Substitutions in a nanobody against a Bacillaceae core-binding domain

The target is a core-binding (CB) domain-containing protein from Bacillaceae, possibly just one domain of it.

Target sequence: MCNEMQIVNFEKHLVKNGYSNLVIGQYIRKAKEFLKYKDTYSVQWTDYEELKQVISKYLKNTPLSAQKSTIQAALHAYYSQVLFYV

Starting nanobody, numbered sequentially along the chain: QVQLQESGGGLVQAGGSLRLSCAASGGTLGFPILAWFRQAPGKAREFAAGIIVLFDSTDYEDSVKGRFTISRDNAKNTMYLQMNSLKPEDTAVYYCAAVRSSDSLKPSRRGLYDYWGKGTQVTVSS

Structure prediction before any mutation:
């Protein structure tokens, strides 16, 4: 599944769960920025250990704690949709 | 269907250690949030330890902090609770739990959890 389809599905998830348009925009932006960063590592979304290491490095490059908190919330919400279908 | 199975419970003397295991059958432990809860006789089921898998971010109830350690072994598809310096008040049925999908970053919230094991008894004698 390409990043663009996953982002569309993520936006639908955020709408369904009642997020404000402001928060939806923030989360989509943070997810896209991370996906662009991640693409340089050729990591598959199902490889948890490599994905976690890439996320950890990305967060270390983010000096402001408020931006880190938003990135963590966005990525947790994003990958919770991508990693699990039950 | 994914089912969770705990093991490693038993009788142990105060000051001793136990390691609980939680394995998934019918699937993997590929859940975004995993936790251990416990229920002492006559009490509500309470949060003991949890992990946000994507960040390896752990959280512990104050009464177990420093004594209990939650961990995962991805190769074995297993979550663990290492319990050291056990006390009689740690006597409880211990449950592993998993969240199917949630945006929450707070694993202590009991209402998040979709999957529960059947529990394993831990008894700490004085």

All structures and effects on binding described here were computed from predictions of the interface, and none was measured.

The first trial evaluated F31W/S102Y, and the result was predicted to bind far more loosely than the starting design, which remained the baseline. In the binder, F31 of CDR1 had only grazed target F84, while S102 of CDR3 had hydrogen-bonded through its backbone to target H76 and S80. The variant could not be placed reliably on the target. A backbone lying so close may leave little room for tyrosine, although tryptophan could also have contributed.

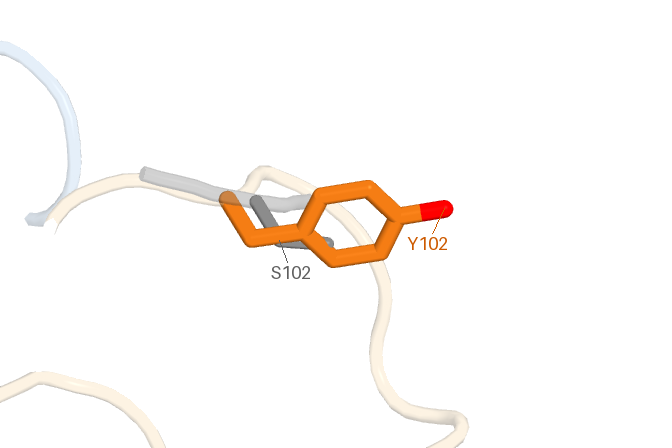
S102Y, with no target residue near enough to draw; close-ups show the old side chain in gray, the new in orange and target residues in blue. These views use one predicted model apiece and draw its polar contacts as dashes; some don't hold up in repeat predictions, and the text doesn't count them.

In a word, the prediction for L54I was worse. Binder L54, in CDR2, had rested against target I55, L75 and Y79, and with isoleucine no dependable binding arrangement emerged. The two side chains are equal in size and similarly hydrophobic, but isoleucine branches nearer the backbone. This patch therefore seemed to select for shape as well as greasiness.

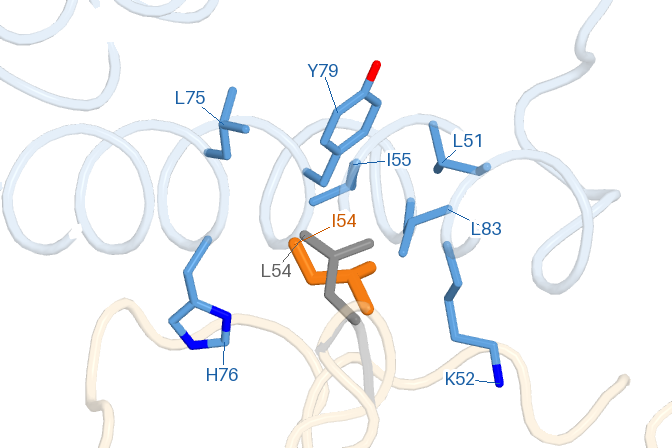
L54I among target L51, K52, I55, L75, H76, Y79 and L83.

S102L/D103G appeared detrimental to predicted binding. Binder D103, in CDR3, had hydrogen-bonded to target H13 and Y19 and packed against both, as well as A77. Glycine removes that side chain and makes a loop more flexible, while leucine adds bulk where S102 had approached the target closely. Either could explain the loss, but the variant's placement was too uncertain to tell.

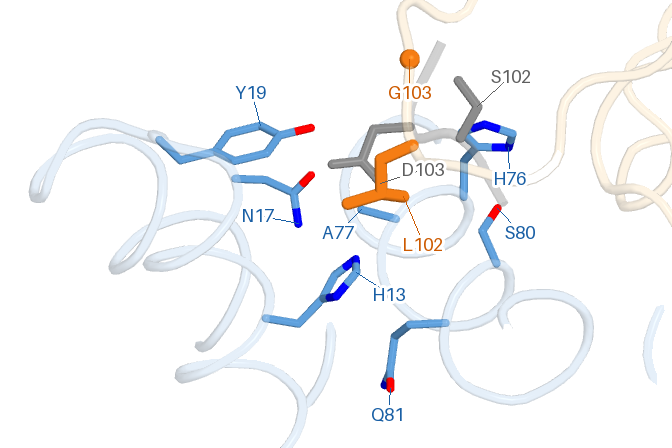
S102L/D103G with target H13, N17, Y19, H76, A77, S80 and Q81.

With G30S/S102W built in, the binder was expected to be a much looser partner. Its G30, in CDR1, had made only glancing contact with target F84, and the variant found no trustworthy position. Three larger replacements for S102 had now fared poorly, suggesting a need for a small residue there, though each had come with a second substitution.

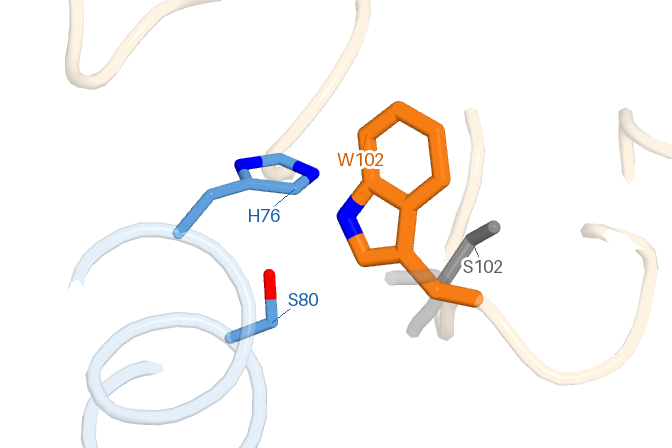
S102W near target H76 and S80, with the variant laid onto the earlier design's pose.

The computed effect of R100M/L105F, both in CDR3, was unfavorable. Binder R100 had brushed target F84 and V86, and L105 had packed against target A73 and H76. No reliable complex was obtained for the variant. A rigid ring may fit poorly against that stretch of helix, but the loss of arginine's charge could not be excluded as the cause.

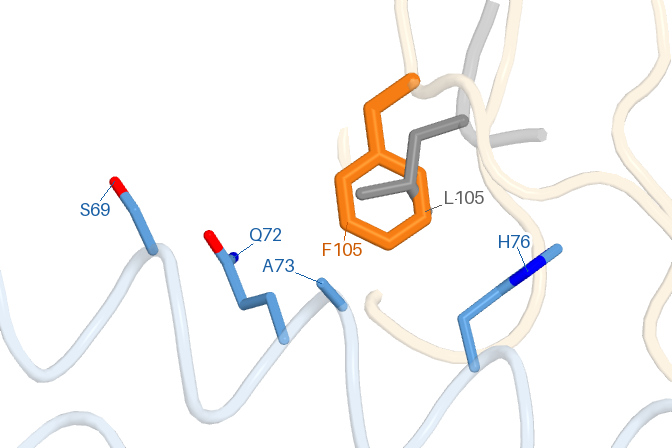
L105F beside target S69, Q72, A73 and H76.

The next trial examined K106D, and predicted binding was essentially unaffected, so it was not kept. Neither lysine nor aspartate at this CDR3 position made lasting contact with the target, which probably explains why a charge reversal was tolerated. A hydrogen bond from binder S101 to target Q81 disappeared without evident cost.

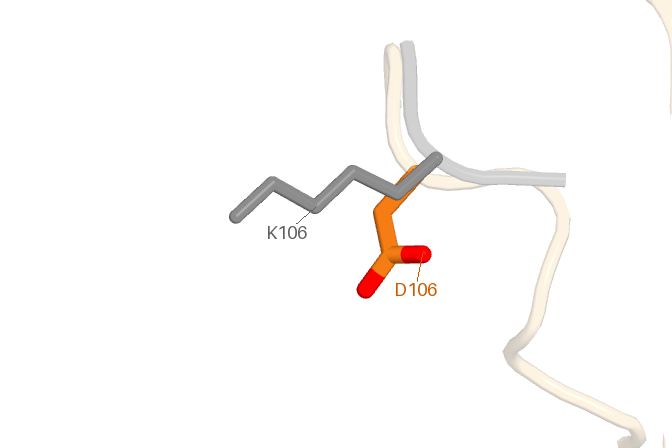
K106D, with no target residue close enough to be drawn.

L54Y/D103I yielded a far looser binder than the baseline in the prediction, with no well-defined position on the target. Tyrosine put a large ring with a polar tip where leucine had met target I55, L75 and Y79. Isoleucine could not supply aspartate's hydrogen bonds to target H13 and Y19. Two contact sites changed together, so their shares of the loss were unknown.

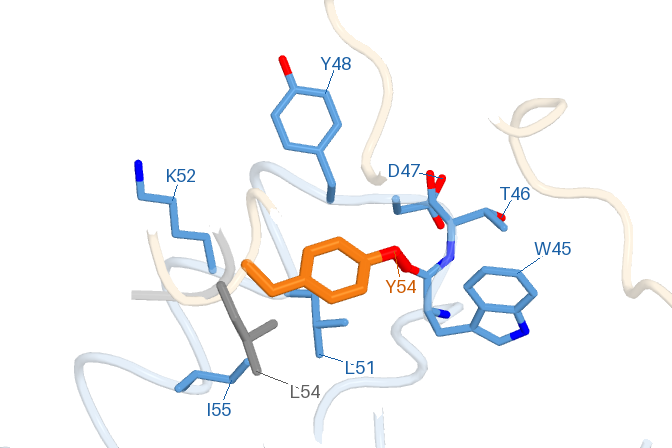
L54Y with target W45, T46, D47, Y48, L51, K52 and I55.

For P32T/F55D, the computed verdict was much worse. Binder P32, in CDR1, had lain against target S80 and F84, and F55, in CDR2, against target I55, L59, Q72 and H76. The variant could not be docked convincingly. Aspartate is an unlikely substitute for a ring on a partly hydrophobic surface, because it covers less area and its charge is costly to remove from water.

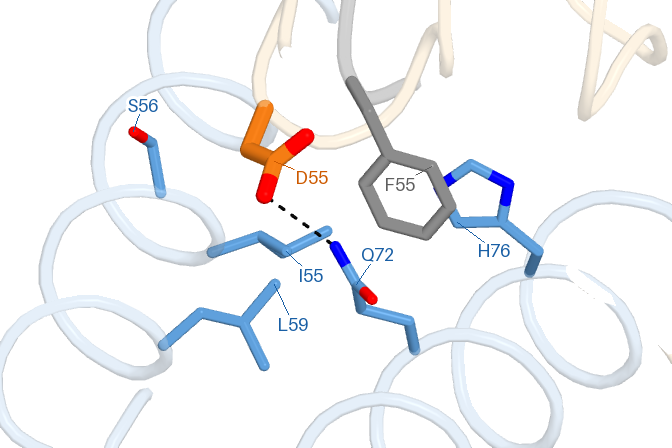
F55D facing target I55, S56, L59, Q72 and H76.

P32T alone appeared beneficial to predicted binding and became the new baseline. Threonine kept the contact with target S80 and gave up the one with F84, while binder S101 gained a hydrogen bond to the backbone of target S80. Removing proline's constraint may have let the neighboring loops settle differently. This result also pointed to F55D as the harmful half of the preceding pair.

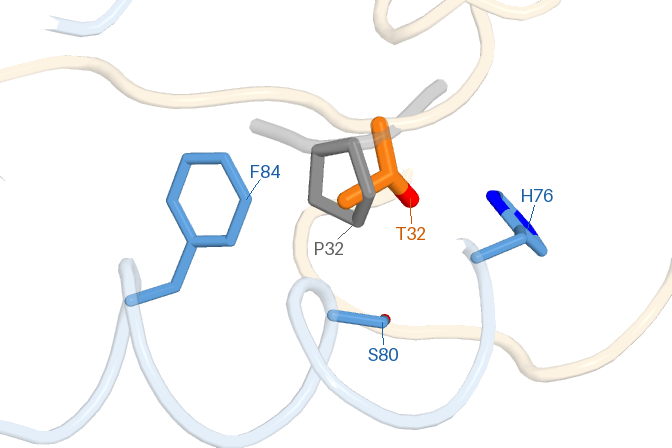
P32T near target H76, S80 and F84.

Adding V53I/S101Y was expected to give the target a looser partner. Binder V53, in CDR2, had packed against target Y48 and formed a backbone hydrogen bond with target K52, whereas isoleucine merely grazed K52. In CDR3, tyrosine leaned on target S80 but lost serine's hydrogen bonds to that residue, including the one to its backbone. Both larger side chains thus gave up specific contacts, and either may have mattered.

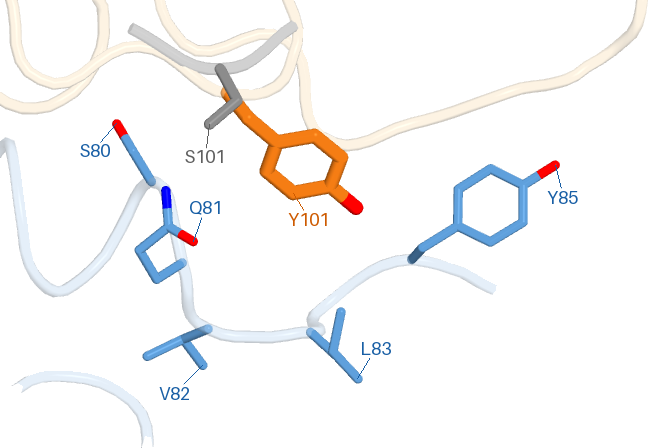
S101Y with target S80, Q81, V82, L83 and Y85.

G30R/L105M had a favorable computed effect, and both substitutions were carried forward. Where binder G30 had held no stable contact, arginine reached a hydrogen bond with the backbone of target T46 and packed against target Y48 and L83. Methionine preserved leucine's contacts with target A73 and H76 and added Q72, and binder I52 also came to rest on target H76. Long, flexible side chains plausibly helped by reaching more surface, though the gain belonged to the pair.

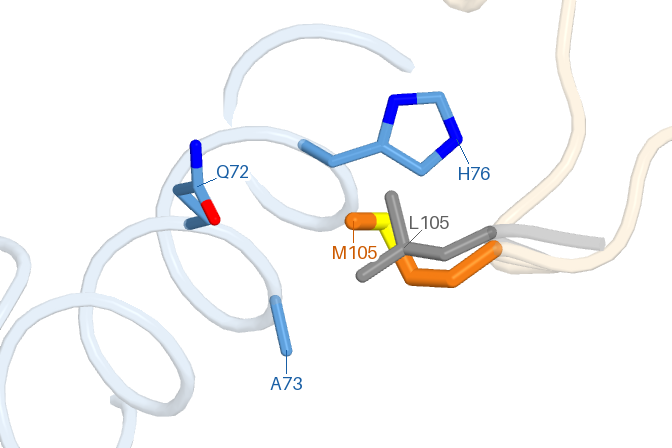
L105M against target Q72, A73 and H76.

When I33L/G111E was examined, predicted binding was enhanced, and this variant became the baseline. The contacts did little to explain it. Leucine in CDR1 touched target H76 more lightly than isoleucine had, and neither glycine nor glutamate at CDR3 position 111 engaged the target steadily. Binder S101 gained a hydrogen bond to target S80, but binder R30, I52 and V53 lost interactions with target L83, H76 and K52, respectively.

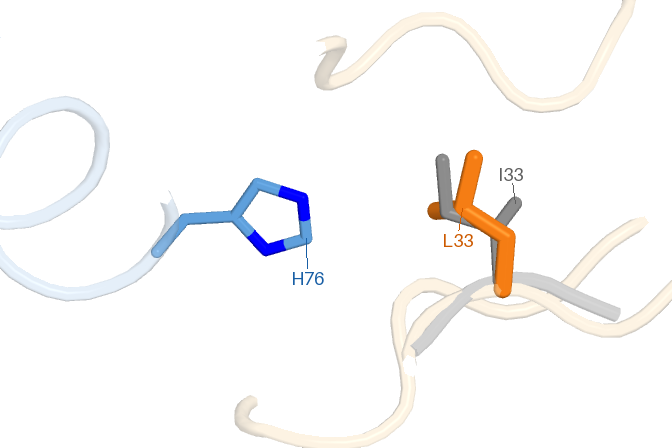
I33L next to target H76.

S101G/D103N produced a binder modelled as looser than the baseline. Binder S101 had hydrogen-bonded to target S80 and packed on F84, and glycine only skimmed the two. Asparagine kept aspartate's hydrogen bond to target H13 but lost the one to Y19, along with the packing on H13 and A77. New contacts from binder R30 to target Y48 and L83 did not compensate. The serine hydroxyl, the aspartate charge or both may have been needed.

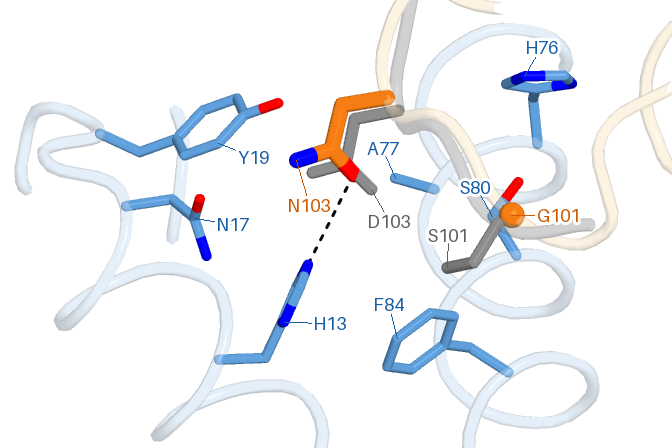
S101G/D103N with target H13, N17, Y19, H76, A77, S80 and F84.

Summed up in a word, F31V/S101N was predicted to be worse. Binder position 31 grazed target Y48 both before and after. Asparagine at 101, although polar, reproduced neither serine's hydrogen bonds to target S80 nor its packing on F84. A salt bridge between binder framework residue R72 and target E49 was also lost. Tyrosine, glycine and asparagine had all dropped the bonds to S80, suggesting that a short hydroxyl side chain suited this spot.

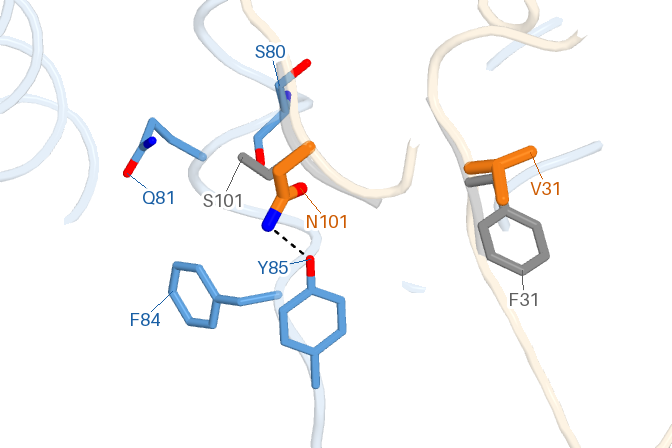
F31V/S101N with target S80, Q81, F84 and Y85.

F31M/L34V, both in CDR1, appeared beneficial in the prediction and entered the baseline. Methionine gave up phenylalanine's faint contact with target Y48, and position 34 had no persistent target contact with either residue. Binder R30 gained packing on target Y48, so the benefit may have come indirectly, through loop shape. The salt bridge from binder R72 to target E49 vanished here too, and was apparently dispensable.

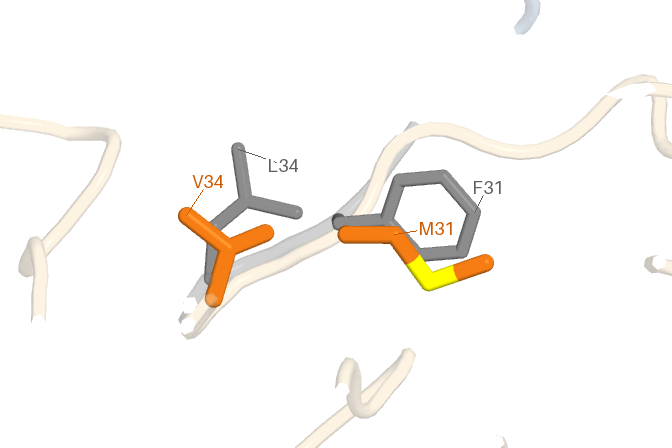
F31M/L34V, with no target residue within drawing distance.

With V53F/D103T introduced, the target was expected to find the binder a far looser partner. Phenylalanine made a backbone hydrogen bond to target K52 but lost valine's packing on Y48. Threonine touched target H13, N17, Y19 and A77 and kept the hydrogen bond to Y19, yet lost the one to H13. Binder S101 also lost its bond to target Q81. Broader contact at 103 evidently did not offset the other changes.

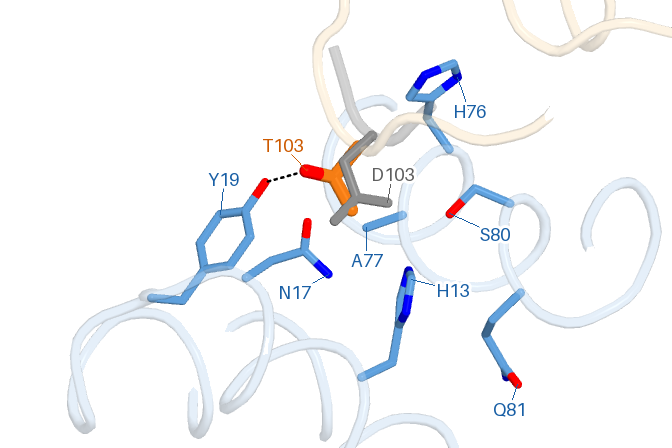
D103T among target H13, N17, Y19, H76, A77, S80 and Q81.

The computed effect of L33I/M105L, which restored two starting residues, was unfavorable. Binder position 33 touched target H76 only lightly in either form. Leucine at 105 retained target A73 and H76 but no longer reached Q72, while binder T32 gained packing on target S80. This was consistent with methionine's reach being useful, without separating it from the change at 33.

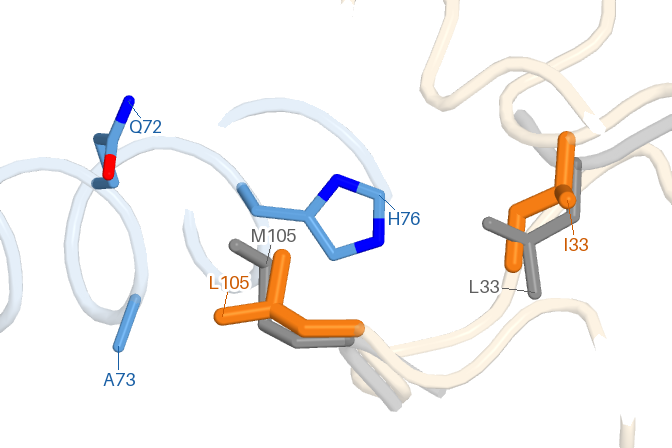
L33I/M105L beside target Q72, A73 and H76.

The trial of L29F/L54F showed greatly diminished predicted binding. Binder L29, in CDR1, had packed against target L83 and Y85, and phenylalanine held neither contact. At 54, the ring kept target Y48 and Y79 and added L83, but lost I55 and L75, as though it could not sit where leucine had. A new backbone hydrogen bond from binder M31 to target Y48, and packing of binder T32 on target S80, did not make up the difference.

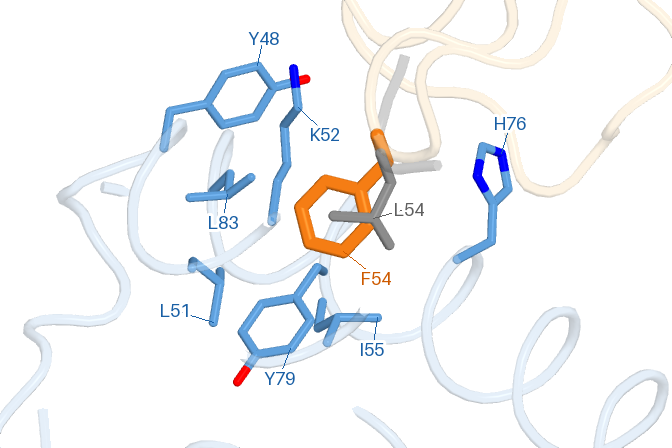
L54F with target Y48, L51, K52, I55, H76, Y79 and L83.

The best design overall carried G30R/F31M/P32T/I33L/L34V/L105M/G111E. It was predicted to bind far better than the starting nanobody, through a confidently modelled interface.

Final sequence: QVQLQESGGGLVQAGGSLRLSCAASGGTLRMTLVAWFRQAPGKAREFAAGIIVLFDSTDYEDSVKGRFTISRDNAKNTMYLQMNSLKPEDTAVYYCAAVRSSDSMKPSRRELYDYWGKGTQVTVSS

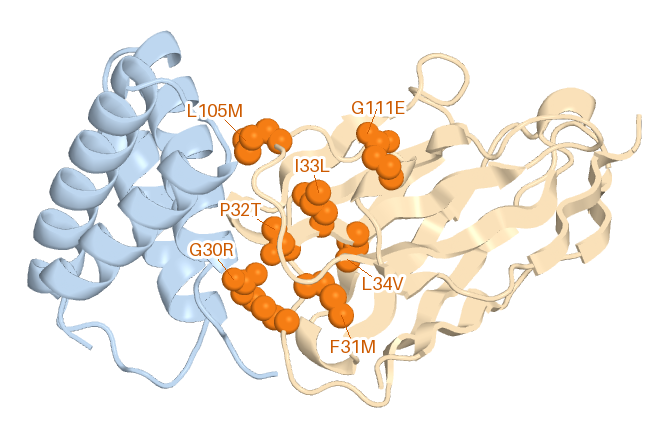
The final complex, with the target in pale blue, the binder in pale orange and side chains that differ from the start as orange spheres.

For this target, the predictions favor a hydrophobic center in CDR2, with binder V53 on target Y48, L54 against Y48, I55, L75 and Y79, and F55 against I55, L59, Q72 and H76. Beside these, binder D56 formed a salt bridge with target K52, though it was never varied.

In CDR3, they favor small polar residues followed by a flexible hydrophobic one. Binder S101 hydrogen-bonded to target S80 and Q81, the backbones of S102 and S104 to H76, and D103 to H13 and Y19, while M105 covered Q72, A73 and H76. In CDR1, they favor threonine over proline at 32, leucine at 29 against target L83 and Y85, and arginine at 30 against Y48 and F84. The backbones of binder T28 and R30 also paired with those of target V86 and F84.

The predictions argue against changing leucine's shape at 54, placing an acidic residue at 55, enlarging 53 or 102, and replacing S101 or D103. Most of these cautions rest on paired substitutions, so they are less certain than the single-substitution result at 54.